# Reshaping a nanobody against a retrotransposon Pol protein

The starting design is a nanobody (VHH) modelled on a helical surface of the retrovirus-related Pol polyprotein from transposon TNT 1-94, from Triticinae. All structures and binding effects here are model predictions, and experiments might show something different.

Target sequence: MALRSKLDDIKKLDSSAITYFNKIKVLADTLTSIGRPLSDEEFASYVIKGLDAEYDNLAEAVHNAKPPLPPHELFSRLLFTEQRIEA

Starting design: QVQLQESGGGLVQAGSSLRLACAATGSVSNIVIMGWYRQAPGKQRGMVAIISSGGNTRYADSVKGRFTISRDNAKNTVYLQMNSLKPEDTATYYCHAVLERRVGGVSLFFSYWGQGTQVTVSS

Predicted structure:
Amino acid sequence: MALRSKLDDIKKLDSSAITYFNKIKVLADTLTSIGRPLSDEEFASYVIKGLDAEYDNLAEAVHNAKPPLPPHELFSRLLFTEQRIEA
Amino acid sequence: QVQLQESGGGLVQAGSSLRLACAATGSVSNIVIMGWYRQAPGKQRGMVAIISSGGNTRYADSVKGRFTISRDNAKNTVYLQMNSLKPEDTATYYCHAVLERRVGGVSLFFSYWGQGTQVTVSS
């Protein structure tokens, strides 16, 4: 099973931040269950990779975050950005 | 499970203030975001204000400077102070919460909505 390949294929597109983030979370937690957990940096990279150009400012902020954003904070920023874009 | 109960709505004249409250009850650990959305007849539901557990806020442009969101994490309650109300603010206001919950060994995010409270602003 190529879980990382599946992670690369997930795109947000028209889905909600919650739906999108949860799809990635399910695969990330599956990796943890087989002893191959993603770091926060790796998890964030997958989340950012599936976003389109409207999210480029978020992607830059996440890339520059030190330390890497934990999933809880990353989700909050994704939702805040989604709400700004939909306005 | 999780229940959100709004209060504080009503009929007021333009220029007045109202304070909405929403209490989250039930299995309410790890509330990541709370917020207020509104929907007028014939319109889509839109964000009014949201607040993270860390206190970061975002407001719709139409309410900036007039509305203030705050939360009391100990009471799992979010508030919306609405000042200088305008007829355009007339809508049903819905409380929203996003919780992180463990389901089958997976930690996922879930959205919960209140039943809504009516705010009517007459000119």

Numbering runs sequentially along each chain, without an antibody scheme, and replacements are always in the binder.

The binder's CDR3 lies across target Ile18, Phe21, Asn22, Lys25, Val26, Asp29 and Phe75, with backbone hydrogen bonds from Ser107 and Phe109. Its CDR2 gathers around target Phe80, its CDR1 touches target Ser76, Leu79 and Phe80, and its framework residues Tyr37 and Met47 meet target Gln83.

## Round 1: Val98→Ile/Ser111→Phe

In CDR3, Val98 rests against target Ile18 and Phe75, while Ser111 grazes Ile18. How would enlarging both change the interaction?

Result: It is predicted to weaken greatly. The model cannot place the variant reliably, perhaps because the added bulk crowds target Ile18. The starting design stays.

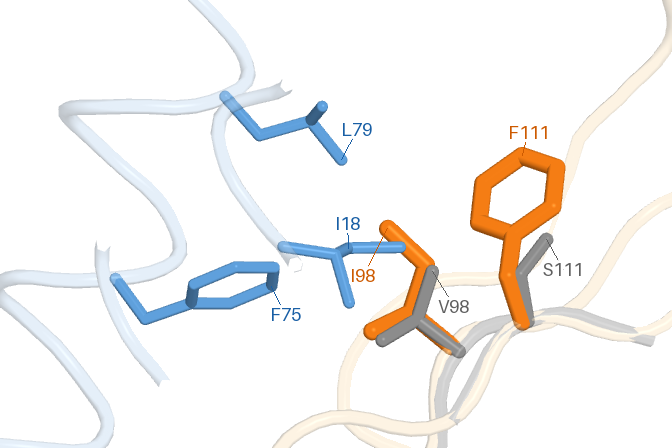
Val98→Ile/Ser111→Phe overlaid on the earlier pose near target Ile18, Phe75 and Leu79, with old side chains gray, new ones orange and target residues blue. In every panel, a dashed line is a polar contact in that particular model; some don't hold up in repeat predictions, and the text doesn't count them.

## Round 2: Ile33→Tyr/Leu108→Arg

Ile33 in CDR1 touches target Ser76, Leu79 and Phe80, and Leu108 in CDR3 touches target Asn22. Would ordering this variant give a better binder?

Result: No, a far worse one is predicted, with no dependable pose. Either the bulky ring or the new charge could be responsible.

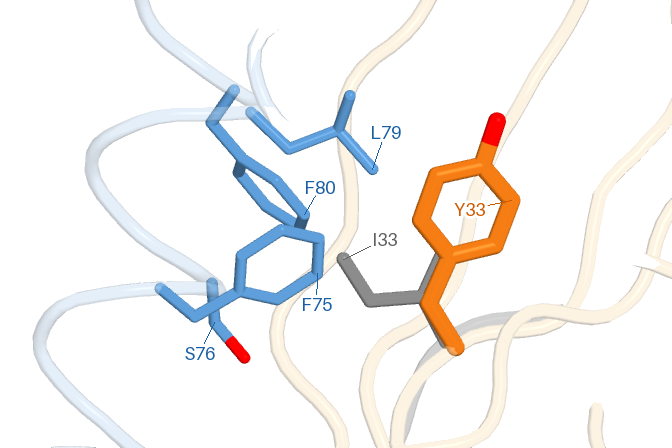
Ile33→Tyr overlaid on the earlier pose near target Ser76, Leu79 and Phe80.

## Round 3: Ile50→Trp/Ser52→Arg

Both CDR2 residues contact target Phe80, and Ile50 also reaches target Gln83. Is the effect on affinity enhancing, neutral or detrimental?

Result: Strongly detrimental, by prediction. No convincing complex forms, suggesting that these two large side chains cannot fit together around target Phe80.

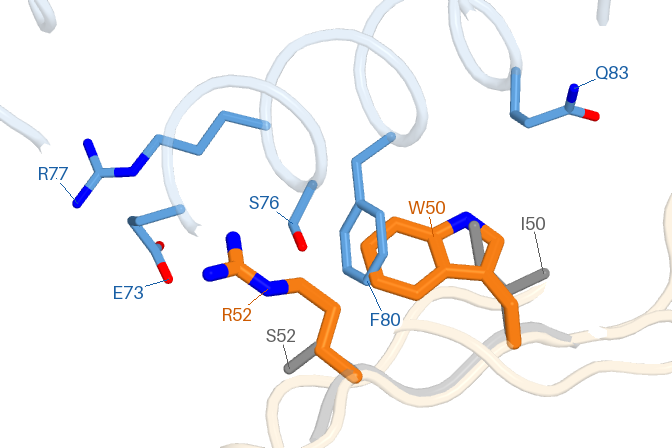
Ile50→Trp/Ser52→Arg overlaid on the earlier pose near target Arg77, Phe80 and Gln83.

## Round 4: Ser111→His

Ser111 makes only glancing contact with target Ile18. Does the histidine variant bind less well than the best design so far?

Result: Yes, less well in the model. His111 sits against target Ile18, and binder Glu100 gains a salt bridge to target Lys25. However, binder Ile33 loses target Phe80, Ile50 loses Gln83, and Ser107 loses its hydrogen bond to Lys25. The ring may nudge the rest of the interface out of place.

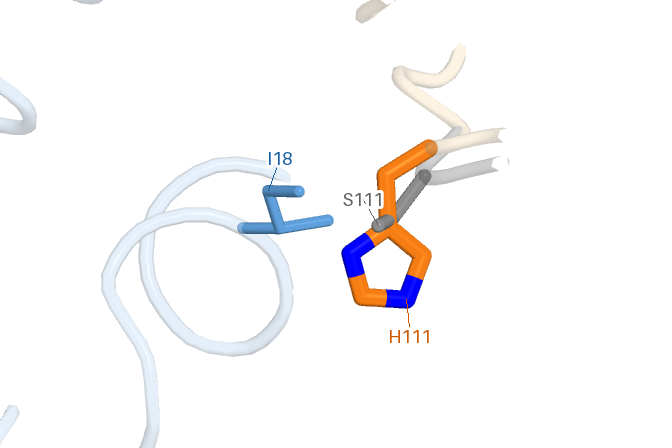
Ser111→His beside target Ile18.

## Round 5: Ile33→Tyr/Ser53→Lys

Ile33 lies on target Ser76, Leu79 and Phe80, whereas Ser53 in CDR2 has no lasting target contact. Does this pair leave binding intact?

Result: No, predicted binding is impaired and the pose is uncertain. Tyr33 is shared with round 2, which makes it a suspect, though it is never tested alone.

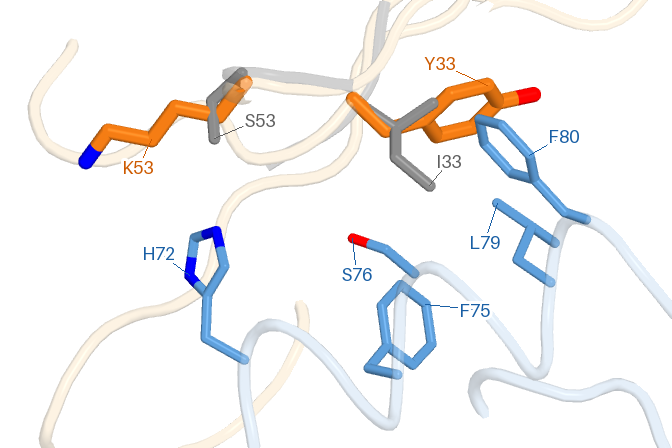
Ile33→Tyr/Ser53→Lys overlaid on the earlier pose near target His72, Ser76 and Phe80.

## Round 6: Phe109→Arg/Ser111→Asn

Phe109 nestles against target Phe21 and Phe75, its backbone bonding to target Asn22, and Ser111 skims target Ile18. How would these replacements change the interaction?

Result: They are expected to weaken it severely, leaving no reliable pose. Removing a ring from between two target phenylalanines is a plausible cause, although Asn111 may contribute.

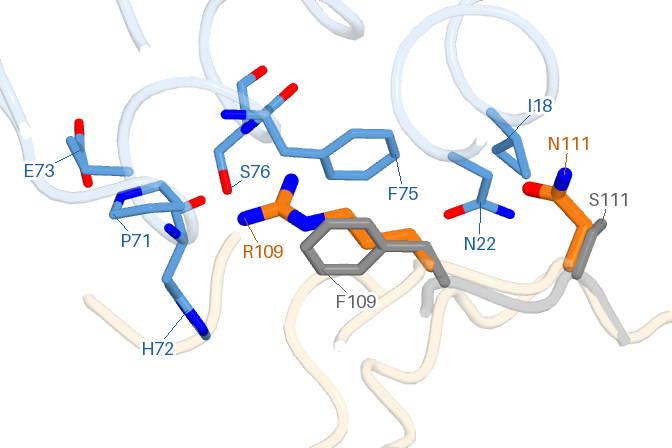
Phe109→Arg/Ser111→Asn overlaid on the earlier pose near target Ile18, Asn22 and Phe75.

## Round 7: Asn30→Arg/Phe109→Tyr

Asn30 in CDR1 has no consistent partner, while Phe109 contacts target Phe21, Asn22 and Phe75. Would this variant be a better binder to order?

Result: Yes, a better one is predicted, and it becomes the best design so far. Arg30 hydrogen-bonds to target His72, and Tyr109 keeps the old ring's contacts. Binder Tyr37 gains a hydrogen bond to target Gln83 as Met47 leaves it. Arginine's reach may help, but the credit cannot be divided.

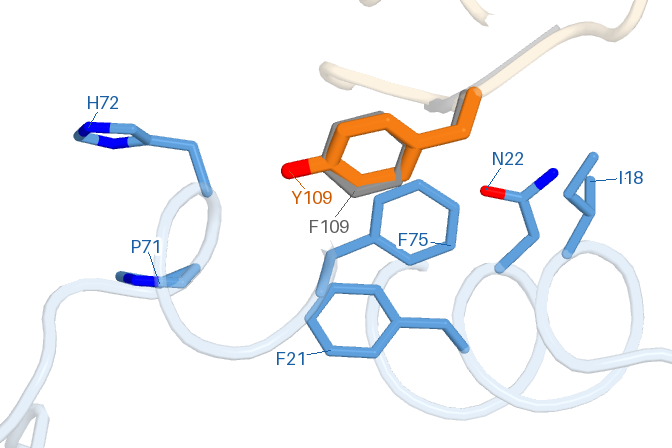
Phe109→Tyr among target Phe21, Asn22 and Phe75.

## Round 8: Arg30→Pro/Tyr109→Gln

Arg30 bonds to target His72, and Tyr109 lies against target Phe21 and Phe75. Is replacing them enhancing, neutral or detrimental?

Result: Highly detrimental to computed affinity. The pose shifts, Pro30 finds no stable contact, and Gln109 loses target Phe75 while keeping Phe21 and Asn22. Proline cannot donate arginine's hydrogen bond, and glutamine probably substitutes poorly for a ring.

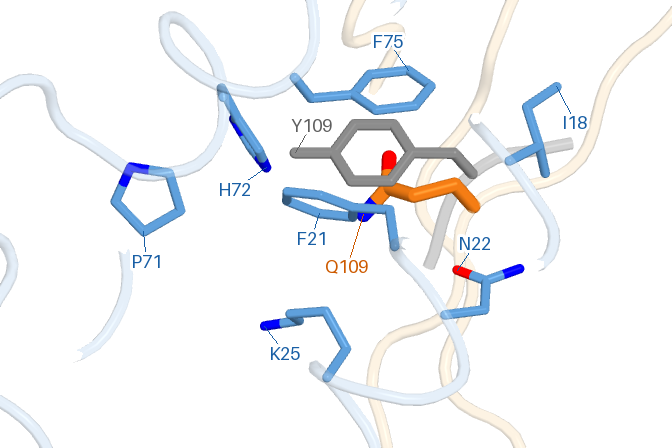
Tyr109→Gln among target Phe21, Asn22 and Phe75.

## Round 9: Leu108→Asp/Tyr109→Phe

Leu108 leans on target Asn22, and Tyr109 on target Phe21 and Phe75. Does this variant bind less well than the best design so far?

Result: Yes, far less well by prediction, and its placement is unreliable. The starting design accommodates Phe109, so suspicion falls on Asp108, whose charge would be costly to shield from water.

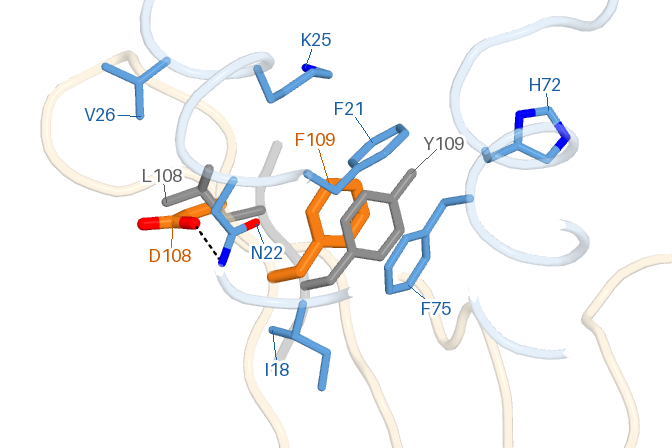
Leu108→Asp/Tyr109→Phe near target Phe21, Asn22 and Phe75.

## Round 10: Arg58→Leu

Arg58 in CDR2 touches target Phe80 and Arg84, bringing two positive charges close together. Does leucine leave binding intact?

Result: Yes, and predicted binding improves greatly, making this the best design so far. Leu58 keeps both contacts and adds target Gln83. It probably removes the repulsion while offering a nonpolar surface to Phe80 and the long side chains beside it.

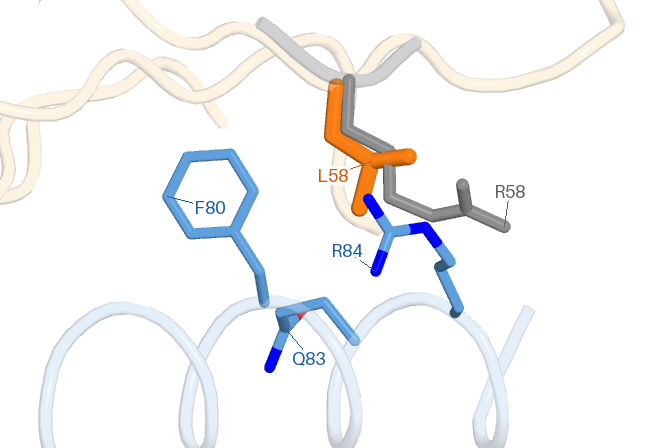
Arg58→Leu beside target Phe80, Gln83 and Arg84.

## Round 11: Asn56→Lys/Ser111→Asp

Asn56 in CDR2 rests on target Phe80, and Ser111 just brushes target Ile18. How would this pair change the interaction?

Result: It is predicted to strengthen it, and both replacements are carried forward. Lys56 stays on target Phe80, possibly using its long hydrocarbon stem, and Asp111 makes fuller contact with Ile18. No new salt bridge explains the gain, and neither replacement can claim it alone.

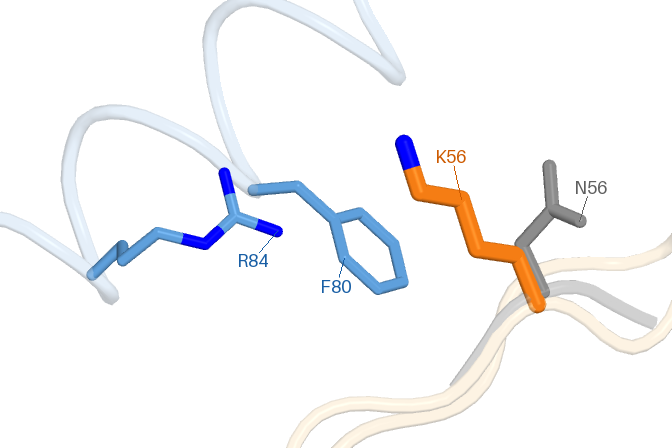
Asn56→Lys near target Phe80 and Arg84.

## Round 12: Ile33→Phe/Tyr109→Lys

Ile33 now contacts target Leu79 and Phe80, and Tyr109 spans target Phe21 and Phe75. Would ordering this variant give a better binder?

Result: No, a much worse one is expected. Phe33 adds target Phe75 and Ser76, but Lys109 loses Phe21, and binder Ser107 loses its bond to target Lys25. The missing ring at 109 may again matter, though crowding at 33 is also possible.

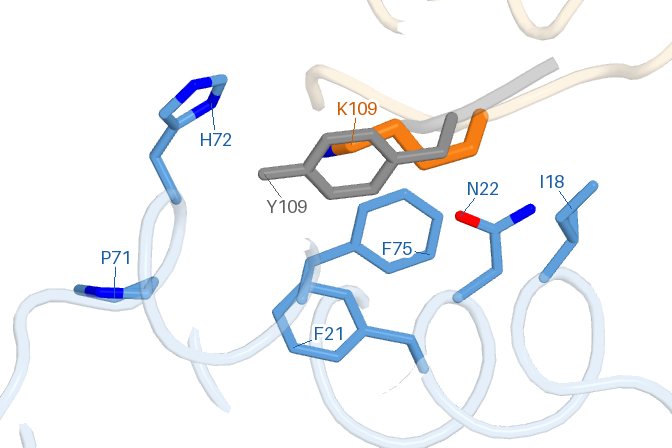
Tyr109→Lys among target Phe21, Asn22 and Phe75.

## Round 13: Asp111→Thr

Asp111 sits against target Ile18. Is threonine enhancing, neutral or detrimental?

Result: Detrimental to predicted affinity. Thr111 hardly reaches target Ile18, and binder Tyr37 packs less against target Gln83. Since histidine also touches Ile18 yet fares poorly, contact alone does not explain the preference for aspartate.

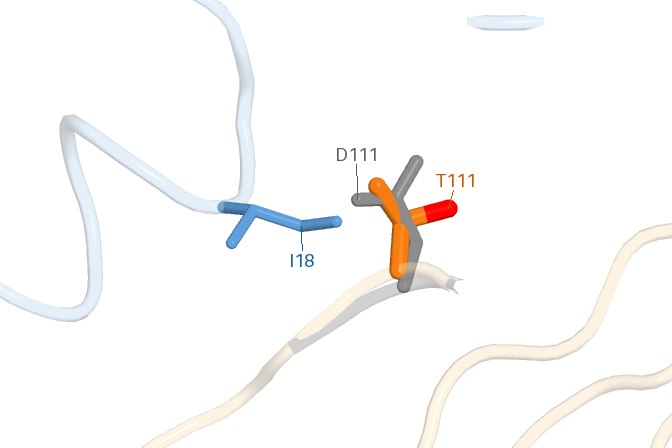
Asp111→Thr beside target Ile18.

## Round 14: Leu58→Asn

Leu58 covers target Phe80, Gln83 and Arg84. Does the asparagine variant bind less well?

Result: Yes, modelled binding is weaker. Asn58 retains only target Phe80, and binder Lys56 comes near the like-charged target Arg77. Both leucine and asparagine are neutral, so nonpolar packing appears to matter here as well as charge.

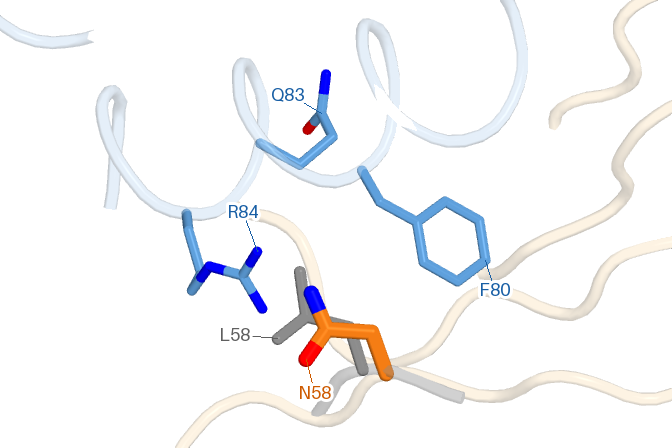
Leu58→Asn beside target Phe80, Gln83 and Arg84.

## Round 15: Leu108→Val/Tyr109→Asp

Leu108 contacts target Asn22, and Tyr109 contacts target Phe21 and Phe75. Do these replacements leave binding intact?

Result: No, predicted binding is badly impaired, with no trustworthy pose. A short, charged aspartate seems ill suited to two aromatic rings, and the smaller Val108 may add to the loss.

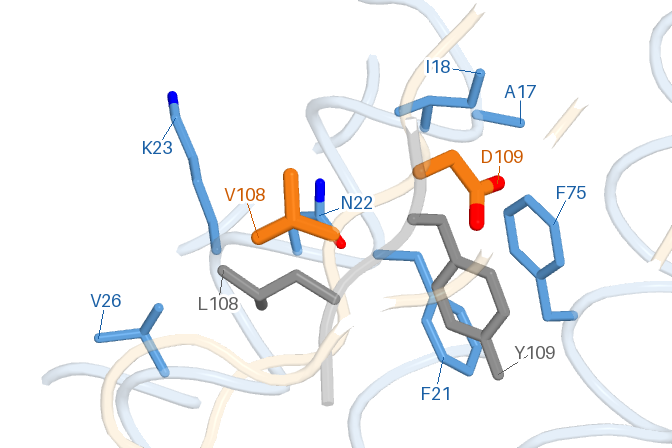
Leu108→Val/Tyr109→Asp overlaid on the earlier pose near target Phe21, Asn22 and Phe75.

## Round 16: Ile50→Gly/Lys56→Tyr

Ile50 touches target Phe80 and Gln83, and Lys56 touches Phe80. How would this pair change the interaction?

Result: It likely would not change predicted binding, and neither replacement is kept. Gly50 scarcely meets target Phe80, while Tyr56 lies on both Phe80 and Arg77. CDR1 gains contacts, but binder Tyr37 and Leu58 loosen their hold on target Gln83. Gains and losses may cancel.

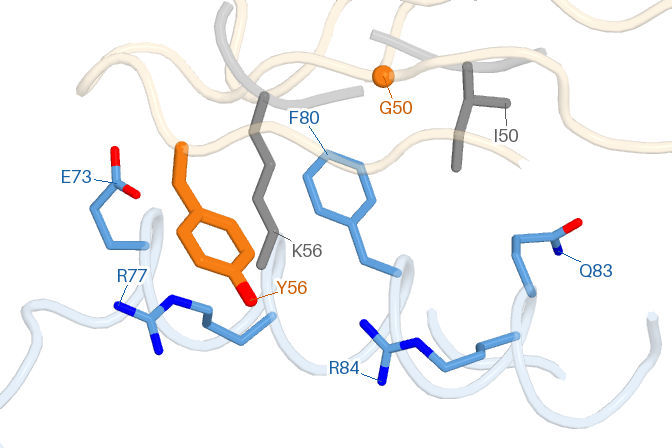
Ile50→Gly/Lys56→Tyr near target Arg77, Phe80 and Gln83.

## Round 17: Leu58→Ile/Leu108→Ile

Leu58 meets target Phe80, Gln83 and Arg84, and Leu108 meets target Asn22. Would the double isoleucine variant be a better binder to order?

Result: No, it is predicted to be far worse. Ile108 keeps target Asn22, but Ile58 loses Gln83, and binder Ser52 loses target Phe80. Isoleucine branches closer to the backbone and may fit less well, though these modest contact changes do not explain so large a drop.

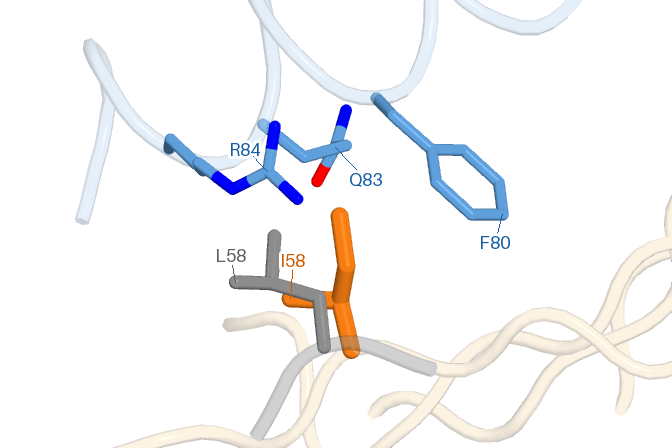
Leu58→Ile beside target Phe80, Gln83 and Arg84.

## The resulting design

The best design overall comes from round 11 and carries Asn30→Arg/Asn56→Lys/Arg58→Leu/Phe109→Tyr/Ser111→Asp. It is predicted to bind far better than the starting design, with a confidently modelled interface.

Final design: QVQLQESGGGLVQAGSSLRLACAATGSVSRIVIMGWYRQAPGKQRGMVAIISSGGKTLYADSVKGRFTISRDNAKNTVYLQMNSLKPEDTATYYCHAVLERRVGGVSLYFDYWGQGTQVTVSS

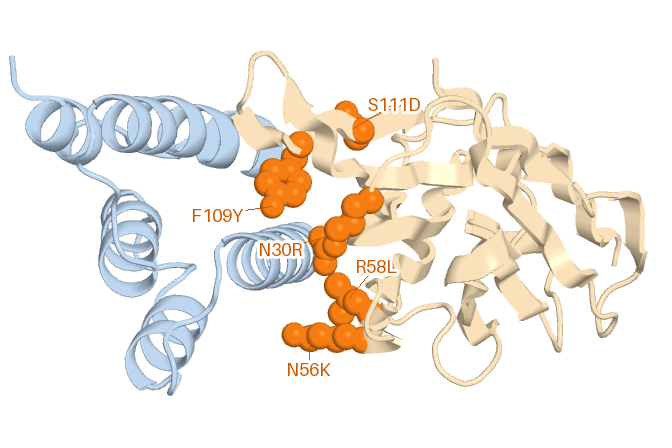
The final complex, with the target pale blue, the binder pale orange and side chains that differ from the start as orange spheres.

## What this target wants from a binder

The predictions favor covering two aromatic patches. At target Phe21 and Phe75, they favor a tyrosine or phenylalanine at binder position 109, supported by Val98, Leu108 and backbone hydrogen bonds to target Asn22 and Lys25. Around target Phe80, they favor binder Ile33, Ile50, Ser52 and Lys56, with Tyr37 bonding to target Gln83. The clearest single gain is a neutral, nonpolar leucine at 58, beside target Arg84.

At the edges, the predictions favor binder Asp111 against target Ile18 and Arg30 reaching target His72, though the latter arrives only with a partner replacement.

They disfavor arginine or asparagine at 58, and histidine or threonine at 111. Paired replacements also caution against losing the ring at 109, replacing Leu108, putting a ring at 33, or enlarging 50 and 52 together. Even a swap between isomers deserves care, since shape appears to count as much as hydrophobicity.